Researcher: The surface the binder covers is mostly greasy. It is a face of β-strands with helices beside it, edged by loops and dotted with a few charged side chains. It belongs to the coat protein from unclassified RNA viruses ShiM-2016, and the binder is a two-helix minibinder of 63 residues.
Target (possibly one domain of the protein): MPQVSDLTLPVGDAGANVTFNQIDIQDGLATWRESDAAKSIRAQERISAKLSKPAGQQRNYIATVRAVLPCMSTVDGVETVTHTNHVEMKVTISPDSTSGEAAHVALVAQEILKHTLIETMIADVTGLY
Starting binder: MSKEELEDLILESMMTTAYLFGKLLMAIQSGDKEKTEKLKKQLIKQADILGELFKEYIEEVNN

A model of the two together, with the target as the first chain:
Amino acid sequence: MPQVSDLTLPVGDAGANVTFNQIDIQDGLATWRESDAAKSIRAQERISAKLSKPAGQQRNYIATVRAVLPCMSTVDGVETVTHTNHVEMKVTISPDSTSGEAAHVALVAQEILKHTLIETMIADVTGLY
Amino acid sequence: MSKEELEDLILESMMTTAYLFGKLLMAIQSGDKEKTEKLKKQLIKQADILGELFKEYIEEVNN
């Protein structure tokens, strides 16, 4: 497996590519940081990923990713990280899965994303009047 | 495509998904309806990509 270097993801405006620089790998978890030198280290977004394959008593493939998204605001004239949002995604796949069962995971993920209750919950928590 | 290449693509697709979902939450919270709809479309497309990658990966590991 080639050593992971910088990561490019289509996560910018209109799907533009954004480059993340590799920071480290600890216990199989690779971590990348946003390459925006105009931001402090605390304000830079981070992404991490780990894939665990079946070995020993672990029977499943386990893929884990995390996005750490700091939020900035101006406090006394200084841009400051005031809070940080986290998204973690973990997928566990049995090696006994059929291709149809694996494709079903995508269908479930799509229906969750389309569900209007999720949007309403998020909007109501933050936009209460 | 090799198992290793599919594994890398799966992780990249998952990282893209997690990042865009975080941005979607922020867009919803800020009331930016145009960005919200754009991000939803990107996430749905990304879910399709991830599903096809899982499907191909399972086929590859079973050979």
């Amino acid at each position: 497996m080639p050593q992971v270097s910088d990561l490019t993801l289509p996560v910018g405006d209109a799907g533009a590519n954004v480059t993340f620089n590799q920071i480290d790998i600890q216990d199989g978890l690779a971590t990348w940081r946003e390459s925006d030198a105009a931001k402090s280290i605390r304000a830079q977004e981070r992404i991490s990923a780990k894939l665990s394959k079946p070995a020993g008593q672990q029977r499943n493939y386990i893929a884990t990713v995390r996005a750490v998204l700091p939020c900035m605001s101006t406090v006394d004239g200084v841009e400051t990280v005031t809070h940080t949002n986290h998204v973690e995604m973990k997928v566990t796949i049995s090696p006994d899965s059929t291709s149809g069962e694996a494709a079903h995971v995508a269908l479930v993920a799509q229906e969750i994303l389309k569900h209007t209750l999720i949007e309403t919950m998020i909007a109501d928590v933050t936009g209460l009047y | 495509m090799s198992k290793e290449e599919l594994e890398d693509l799966i992780l990249e697709s998952m990282m893209t998904t997690a990042y865009l979902f975080g941005k979607l939450l922020m867009a919803i919270q800020s009331g930016d309806k145009e960005k919200t709809e754009k991000l939803k479309k990107q996430l749905i497309k990304q879910a399709d990509i991830l599903g096809e990658l899982f499907k191909e990966y399972i086929e590859e590991v079973n050979n």
How do the two fit together, and what kind of evidence is this?

Modeller: The binder's helix 1 runs over the strands. Its Met15 packs against the target's Leu7, Trp32, Ile47, Ala49 and Val65, while its Glu7 forms a salt bridge with the target's Lys53. Helix 2 leans towards the target's helices, with binder Phe54 against target Val91 and Val105. Nothing here is measured: the structures are computed, and so is every verdict on whether a swap helps, harms or leaves binding unchanged.

Researcher: Take p.Asn62His first, near the end of helix 2. Asn62 only grazes the target's Pro95 and Ser97. What does histidine do?

Modeller: This design scores level with the starting one, which stays the working design. His62 gains a side-chain hydrogen bond to the backbone of target Pro95, and binder Val61 now packs on target Tyr61. One extra polar contact at the rim is probably worth little.

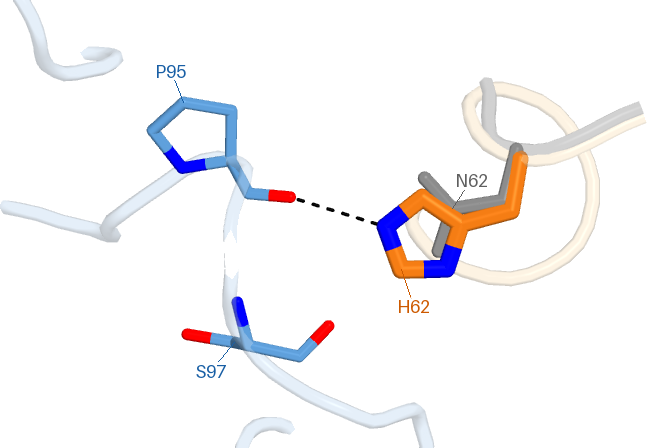
p.Asn62His in close-up, old side chain gray, new one orange, with the target's Pro95 and Ser97 in blue. Throughout, dashed lines are the polar contacts of just the one model drawn; a bond that most other predictions lack is treated as absent in the text.

Researcher: Next, three swaps on helix 1: p.Glu4Gln + p.Ala18Ser + p.Phe21Trp. Glu4 has no steady partner, Ala18 packs on target Val87, and Phe21 packs on target Val87 and Leu113.

Modeller: The trio is a poorer predicted binder, so the working design stands. Gln4 brushes target Lys53, Trp21 keeps both of Phe21's partners, and Ser18 has only faint contacts with Val65, Ala67, Val87 and Met89. A hydroxyl among those greasy residues may be part of the trouble, but the three swaps can't be separated.

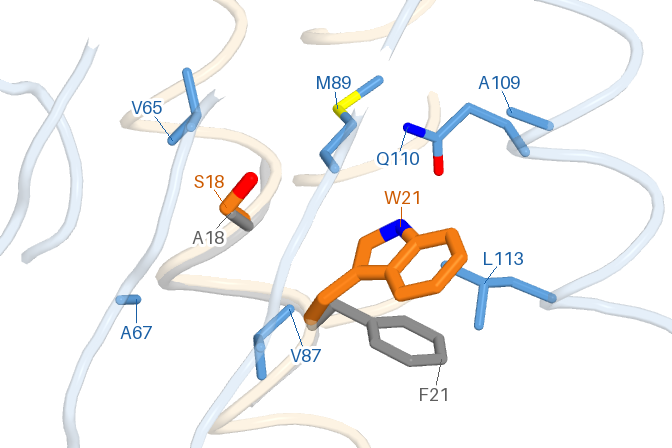
p.Ala18Ser and p.Phe21Trp, with target residues including Val87, Met89 and Leu113.

Researcher: What about p.Met14Trp + p.Phe21Met + p.Glu59Ser? Met14, on helix 1, packs on target Ala63, Val65, Met89 and Val91. Phe21 touches Val87 and Leu113, and Glu59, on helix 2, lies against Ser99.

Modeller: By the score this design is far inferior to the working design, which carries on unchanged. Yet Trp14 keeps all four partners and adds a side-chain hydrogen bond to the backbone of Ala63. Met21 trades Val87 for Met89, and Ser59 hardly reaches Ser99. The contacts don't account for so large a drop, and no single swap can be blamed.

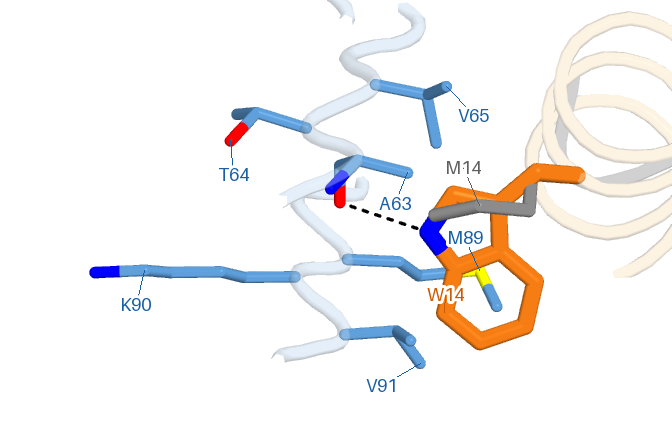
p.Met14Trp beside the target's Ala63, Val65, Met89 and Val91.

Researcher: Then p.Val61Ile, a slightly larger greasy side chain late in helix 2. Val61 lightly touches target Tyr61.

Modeller: There is no real change in the score, and the working design is kept. Ile61 has no steady contact at all, which suggests that this edge position carries little of the predicted binding.

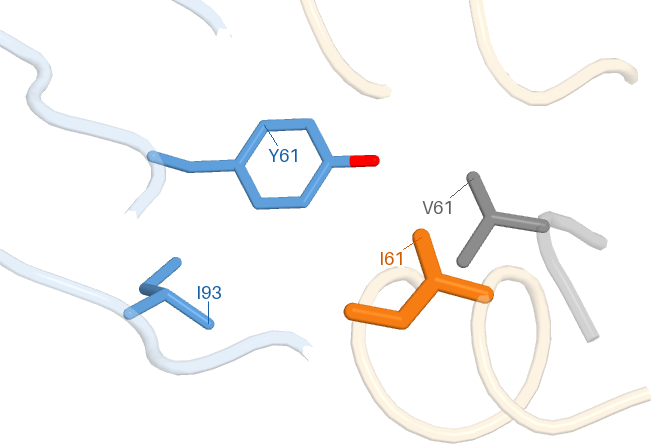
p.Val61Ile near the target's Tyr61 and Ile93.

Researcher: Now p.Glu7Ile, early in helix 1. Glu7 packs on target Leu51 and forms the salt bridge with Lys53.

Modeller: It scores below the working design, which remains in place. Ile7 still packs on Leu51 but cannot pair with Lys53. Losing a negative charge beside a positive one is the likely cost.

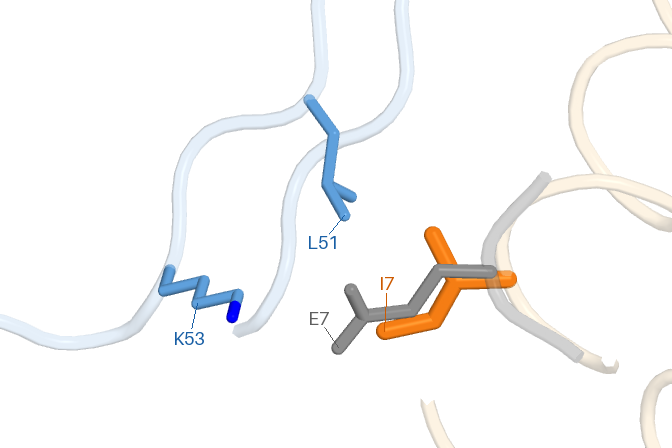
p.Glu7Ile facing the target's Leu51 and Lys53.

Researcher: On helix 2, p.Gly51Ala adds a single methyl group. Gly51 just grazes target Ala103 and Ala106.

Modeller: This one is a better predicted binder and becomes the working design. Ala51 packs on target Ala103 and Leu107. Nearby, binder Leu50 packs on Ala106, Phe54 reaches Ala102, and the backbone of Ile44 hydrogen-bonds to Gln110. Probably the small greasy group fills space against the target's helix; alanine also favors a helical backbone more than glycine does.

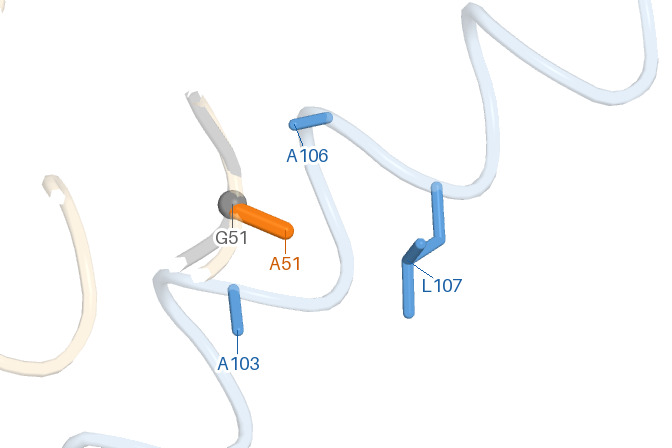
p.Gly51Ala against the target's Ala103, Ala106 and Leu107.

Researcher: With Ala51 in place, consider p.Ile58Met, further along helix 2. Ile58 packs on target Ser99 and Ala102.

Modeller: The two score about alike, so the working design doesn't move. Met58 gives up Ala102 but reaches Pro95 and Ser97, while binder Glu59 loses a hydrogen bond to Ser99. One greasy side chain seems to stand in for another here.

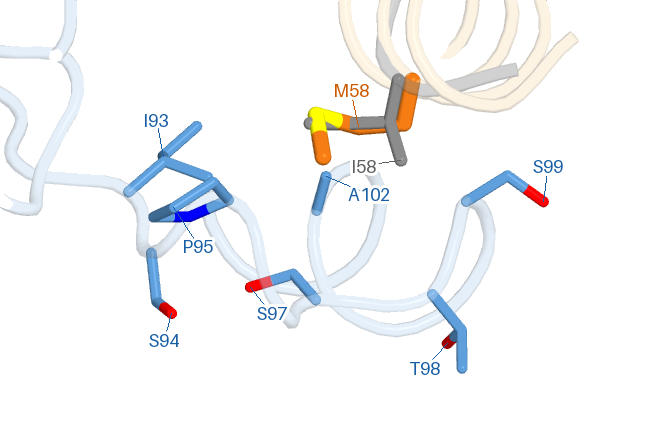
p.Ile58Met among target residues including Pro95, Ser97, Ser99 and Ala102.

Researcher: And p.Leu11Phe, on helix 1? Leu11 packs on target Ala49 and Leu51.

Modeller: The design falls far below the working design, which is retained. Phe11 keeps both partners and adds Lys50, but binder Glu12 loses Leu7 and binder Met26 loses Asn85. The bulkier ring may unsettle its neighbours' fit.

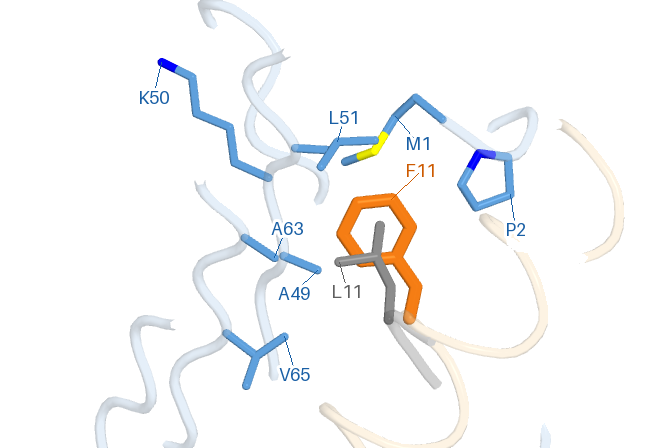
p.Leu11Phe over the target's Ala49, Lys50 and Leu51.

Researcher: Three swaps on helix 2 now: p.Gln42Asn + p.Phe54Met + p.Ile58Met. Gln42 skims target Pro10 and Gly15. Phe54 packs on Val91, Ile93, Ala102, Val105 and Ala106, and Ile58 on Ser99 and Ala102.

Modeller: Together they leave the score roughly where it is, and the working design is unchanged. Asn42 grazes only Gly15, Met54 keeps just Ile93 and Ala102, and Met58 again packs on Pro95, Ser97 and Ser99. Met54 remains greasy, which may soften the loss of contacts, though compensation among the swaps can't be excluded.

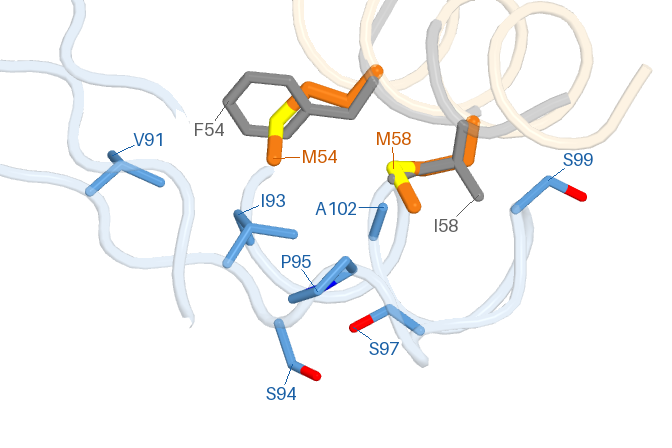
p.Phe54Met and p.Ile58Met, with target residues including Val91, Ile93, Pro95 and Ala102.

Researcher: Does p.Glu7Ile behave differently now that Ala51 is present? Glu7 still has its packing on target Leu51 and its salt bridge with Lys53.

Modeller: It is much the poorer predicted binder this time, and the working design holds. Ile7 keeps Leu51 and loses the salt bridge, as before. In addition, binder Leu11 no longer packs on Ala49 or Leu51. The missing charge pair again offers the simplest explanation.

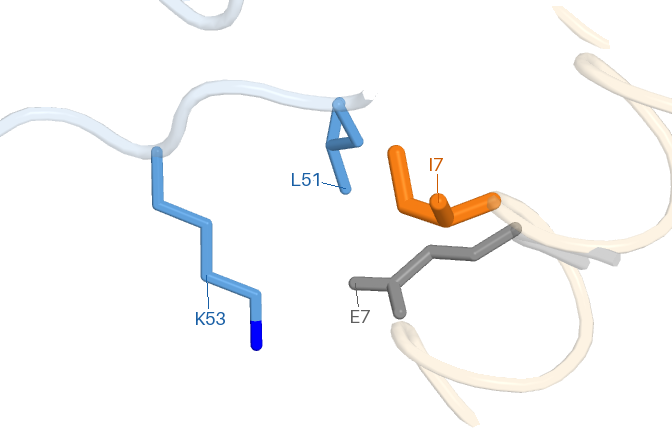
p.Glu7Ile on the Ala51 design, with the target's Leu51 and Lys53.

Researcher: Next, p.Leu11Phe + p.Met15Leu + p.Ile58Met. Leu11 covers target Ala49 and Leu51; Met15 covers Leu7, Trp32, Ile47, Ala49 and Val65; Ile58 covers Ser99 and Ala102.

Modeller: This combination is far inferior by the score, leaving the working design as it was. Phe11 adds Lys50, Leu15 loses Leu7, and Met58 gains Pro95. Phe11 does similar harm alone, and Met58 alone is neutral, so Phe11 is the likeliest culprit; the share due to Leu15 stays unknown.

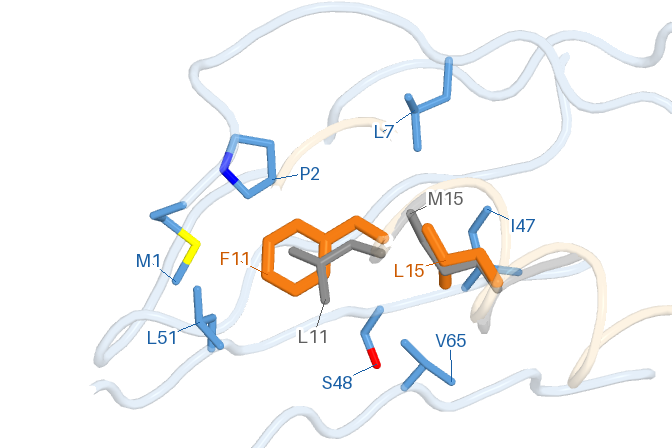
p.Leu11Phe and p.Met15Leu, with target residues including Leu7, Ile47, Leu51 and Val65.

Researcher: Then p.Lys3Glu + p.Lys40Arg + p.Tyr57Phe. Lys3, at the start of helix 1, sits near target Lys53, like charge facing like. On helix 2, Lys40 packs on and forms a salt bridge with Glu119, and Tyr57 packs on target Tyr61.

Modeller: The trio scores above its parent and is the new working design. Glu3 forms a salt bridge with Lys53. Arg40 keeps its own with Glu119 and adds a side-chain hydrogen bond to the backbone of Leu113, while Phe57 still packs on Tyr61. Turning a repulsion into an attraction at position 3 is a plausible gain, but the credit belongs to the three jointly.

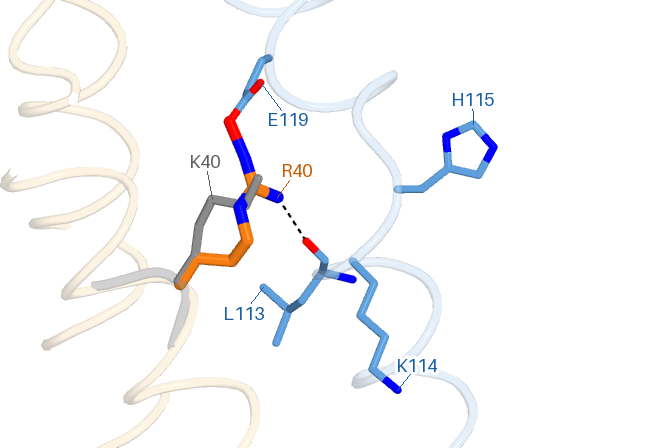
p.Lys40Arg near the target's Leu113 and Glu119.

Researcher: From there, p.Gln42Asn + p.Ala47Ser + p.Ile58Met, all on helix 2. Gln42 grazes target Pro10, Gly12 and Gly15, Ala47 packs on Gln110, and Ile58 on Ile93, Ser97, Ser99 and Ala102.

Modeller: It ranks as a poorer predicted binder, and the working design goes forward untouched. Asn42 loses its touch on Gly12, Ser47 still packs on Gln110, and Met58 swaps Ile93 for Pro95. Binder Phe21 also loses Val87, and Asn62 its hydrogen bond to the backbone of Pro95. These contacts don't show which swap is to blame.

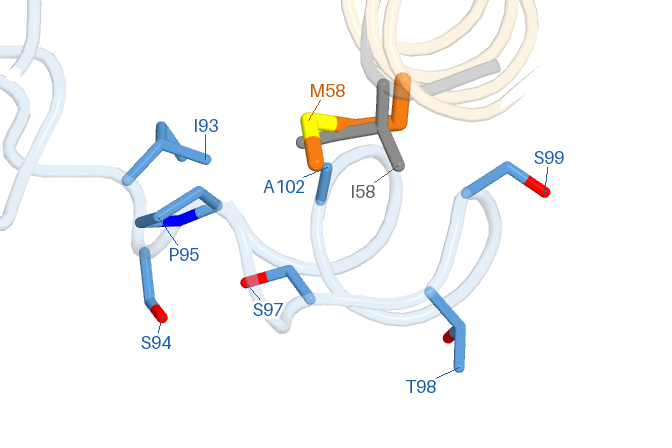
p.Ile58Met from this trio, with target residues including Ile93, Pro95, Ser99 and Ala102.

Researcher: What if p.Ile58Met is made alone on this design? The old contacts are the same four: Ile93, Ser97, Ser99 and Ala102.

Modeller: Alone, it matches the working design, which is kept. Met58 again exchanges Ile93 for Pro95, and Asn62 again loses its hydrogen bond. Similar greasy cover probably explains the tie, and Met58 by itself doesn't explain the previous trio's decline.

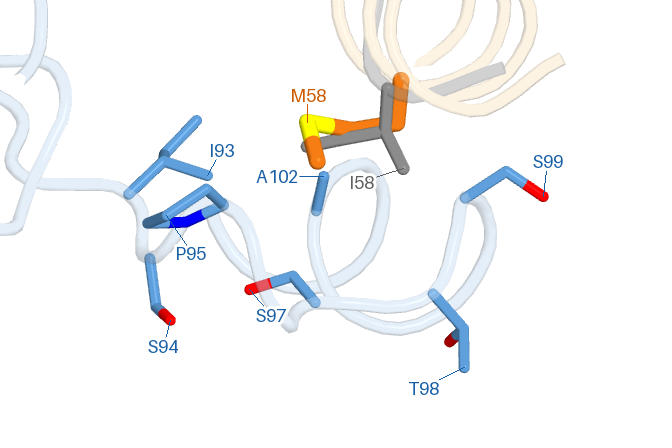
p.Ile58Met alone, near the target's Ile93, Pro95, Ser99 and Ala102.

Researcher: Now p.Ala18Gly + p.Ala51Ser + p.Phe54Asn. Ala18 packs on target Val87, Ala51 on Ala103 and Leu107, and Phe54 on Val91, Ile93, Ala102, Val105 and Ala106.

Modeller: The score drops a long way, and the working design survives. The prediction doesn't settle on a trustworthy placement for this binder, so there are no new contacts to read. Removing a large greasy side chain at 54 and putting a polar one there is a likely contributor, though the three swaps are not separated.

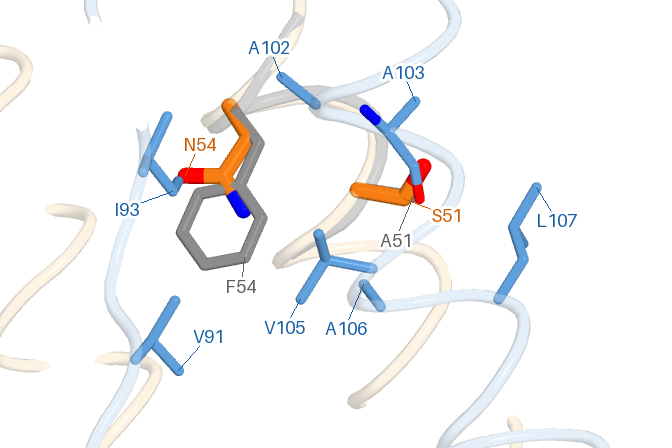
p.Ala51Ser and p.Phe54Asn laid onto the earlier design's pose, with target residues including Val91, Ala102, Ala103 and Leu107.

Researcher: How about p.Leu50Trp, in the middle of helix 2? Leu50 packs on target Ala106.

Modeller: This design is inferior by the score, so the working design persists. Trp50 holds Ala106 and adds Met89 and Ala109. Elsewhere, binder Met14 loses Met89, Met26 loses Asn85, and Arg40 loses its hydrogen bond to Leu113. The large ring probably gains contacts at its neighbours' expense.

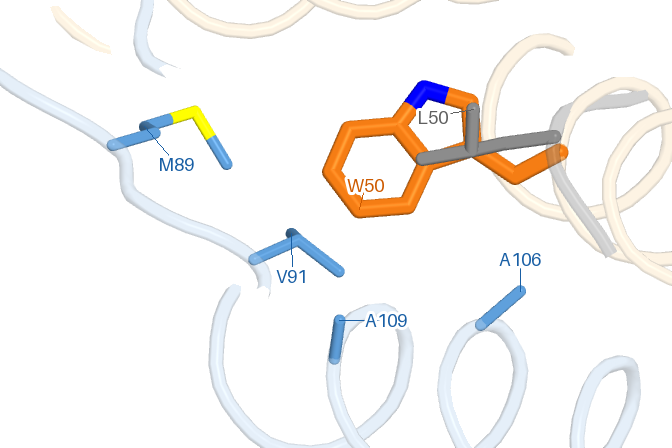
p.Leu50Trp against the target's Met89, Ala106 and Ala109.

Researcher: And p.Leu11Asn, with Leu11 now packed on target Ala49, Lys50 and Leu51?

Modeller: It is a far poorer predicted binder, and the working design stays. Asn11 makes only slight contact with Met1, Lys50 and Leu51. A polar side chain is a weak substitute for leucine on this greasy patch.

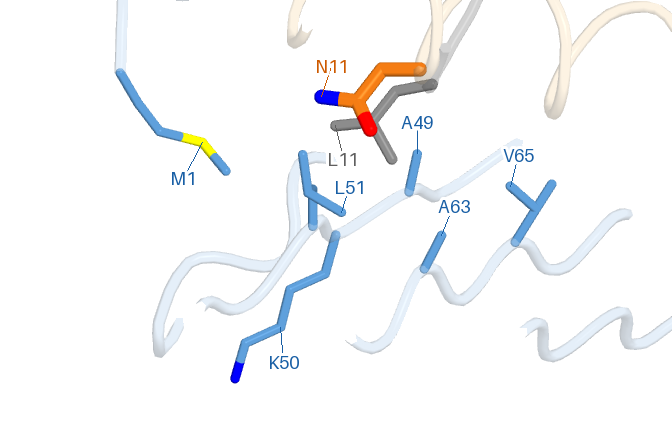
p.Leu11Asn over the target's Ala49, Lys50 and Leu51.

Researcher: Which design comes out on top overall?

Modeller: The one carrying p.Lys3Glu + p.Lys40Arg + p.Gly51Ala + p.Tyr57Phe. It scores far above the starting design, and its predicted interface is confident.
Best design: MSEEELEDLILESMMTTAYLFGKLLMAIQSGDKEKTEKLRKQLIKQADILAELFKEFIEEVNN

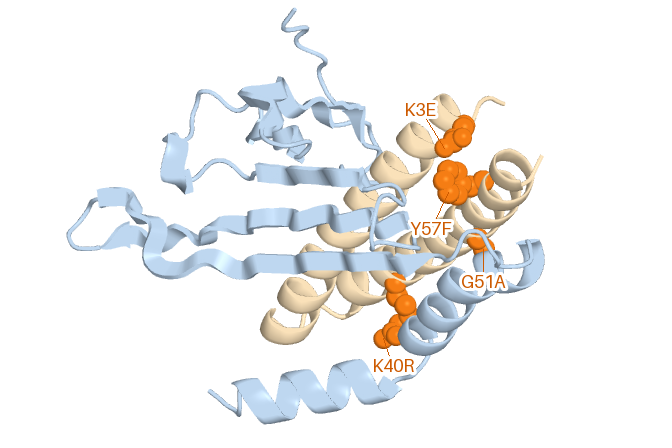
The whole complex, target pale blue and binder pale orange, with the side chains that differ from the start as orange spheres.

Researcher: So what does this target want from a binder?

Modeller: The predictions favor a greasy core with charges placed at its edge. On helix 1, position 11 wants leucine: phenylalanine and asparagine each cost a lot alone. Position 7 wants glutamate for Lys53, since isoleucine loses both times. An acid at 3 may help with the same lysine, and a basic residue at 40 suits Glu119, though arginine's benefit over lysine isn't isolated.

On helix 2, alanine beats glycine at 51, and leucine beats tryptophan at 50. Position 58 accepts isoleucine or methionine. Position 54 appears to want a large greasy side chain: methionine is tolerated in company, while asparagine appears only in a group that fails. Met14, Met15, Ala18 and Phe21 line the greasy face too, but their swaps are tested only in losing groups, so keeping them is the cautious choice. Positions 61 and 62 tolerate the modest changes tried.

What to avoid is polar side chains in the greasy core, lost charge pairs near Lys53, and extra bulk that gains contacts while disturbing its neighbours.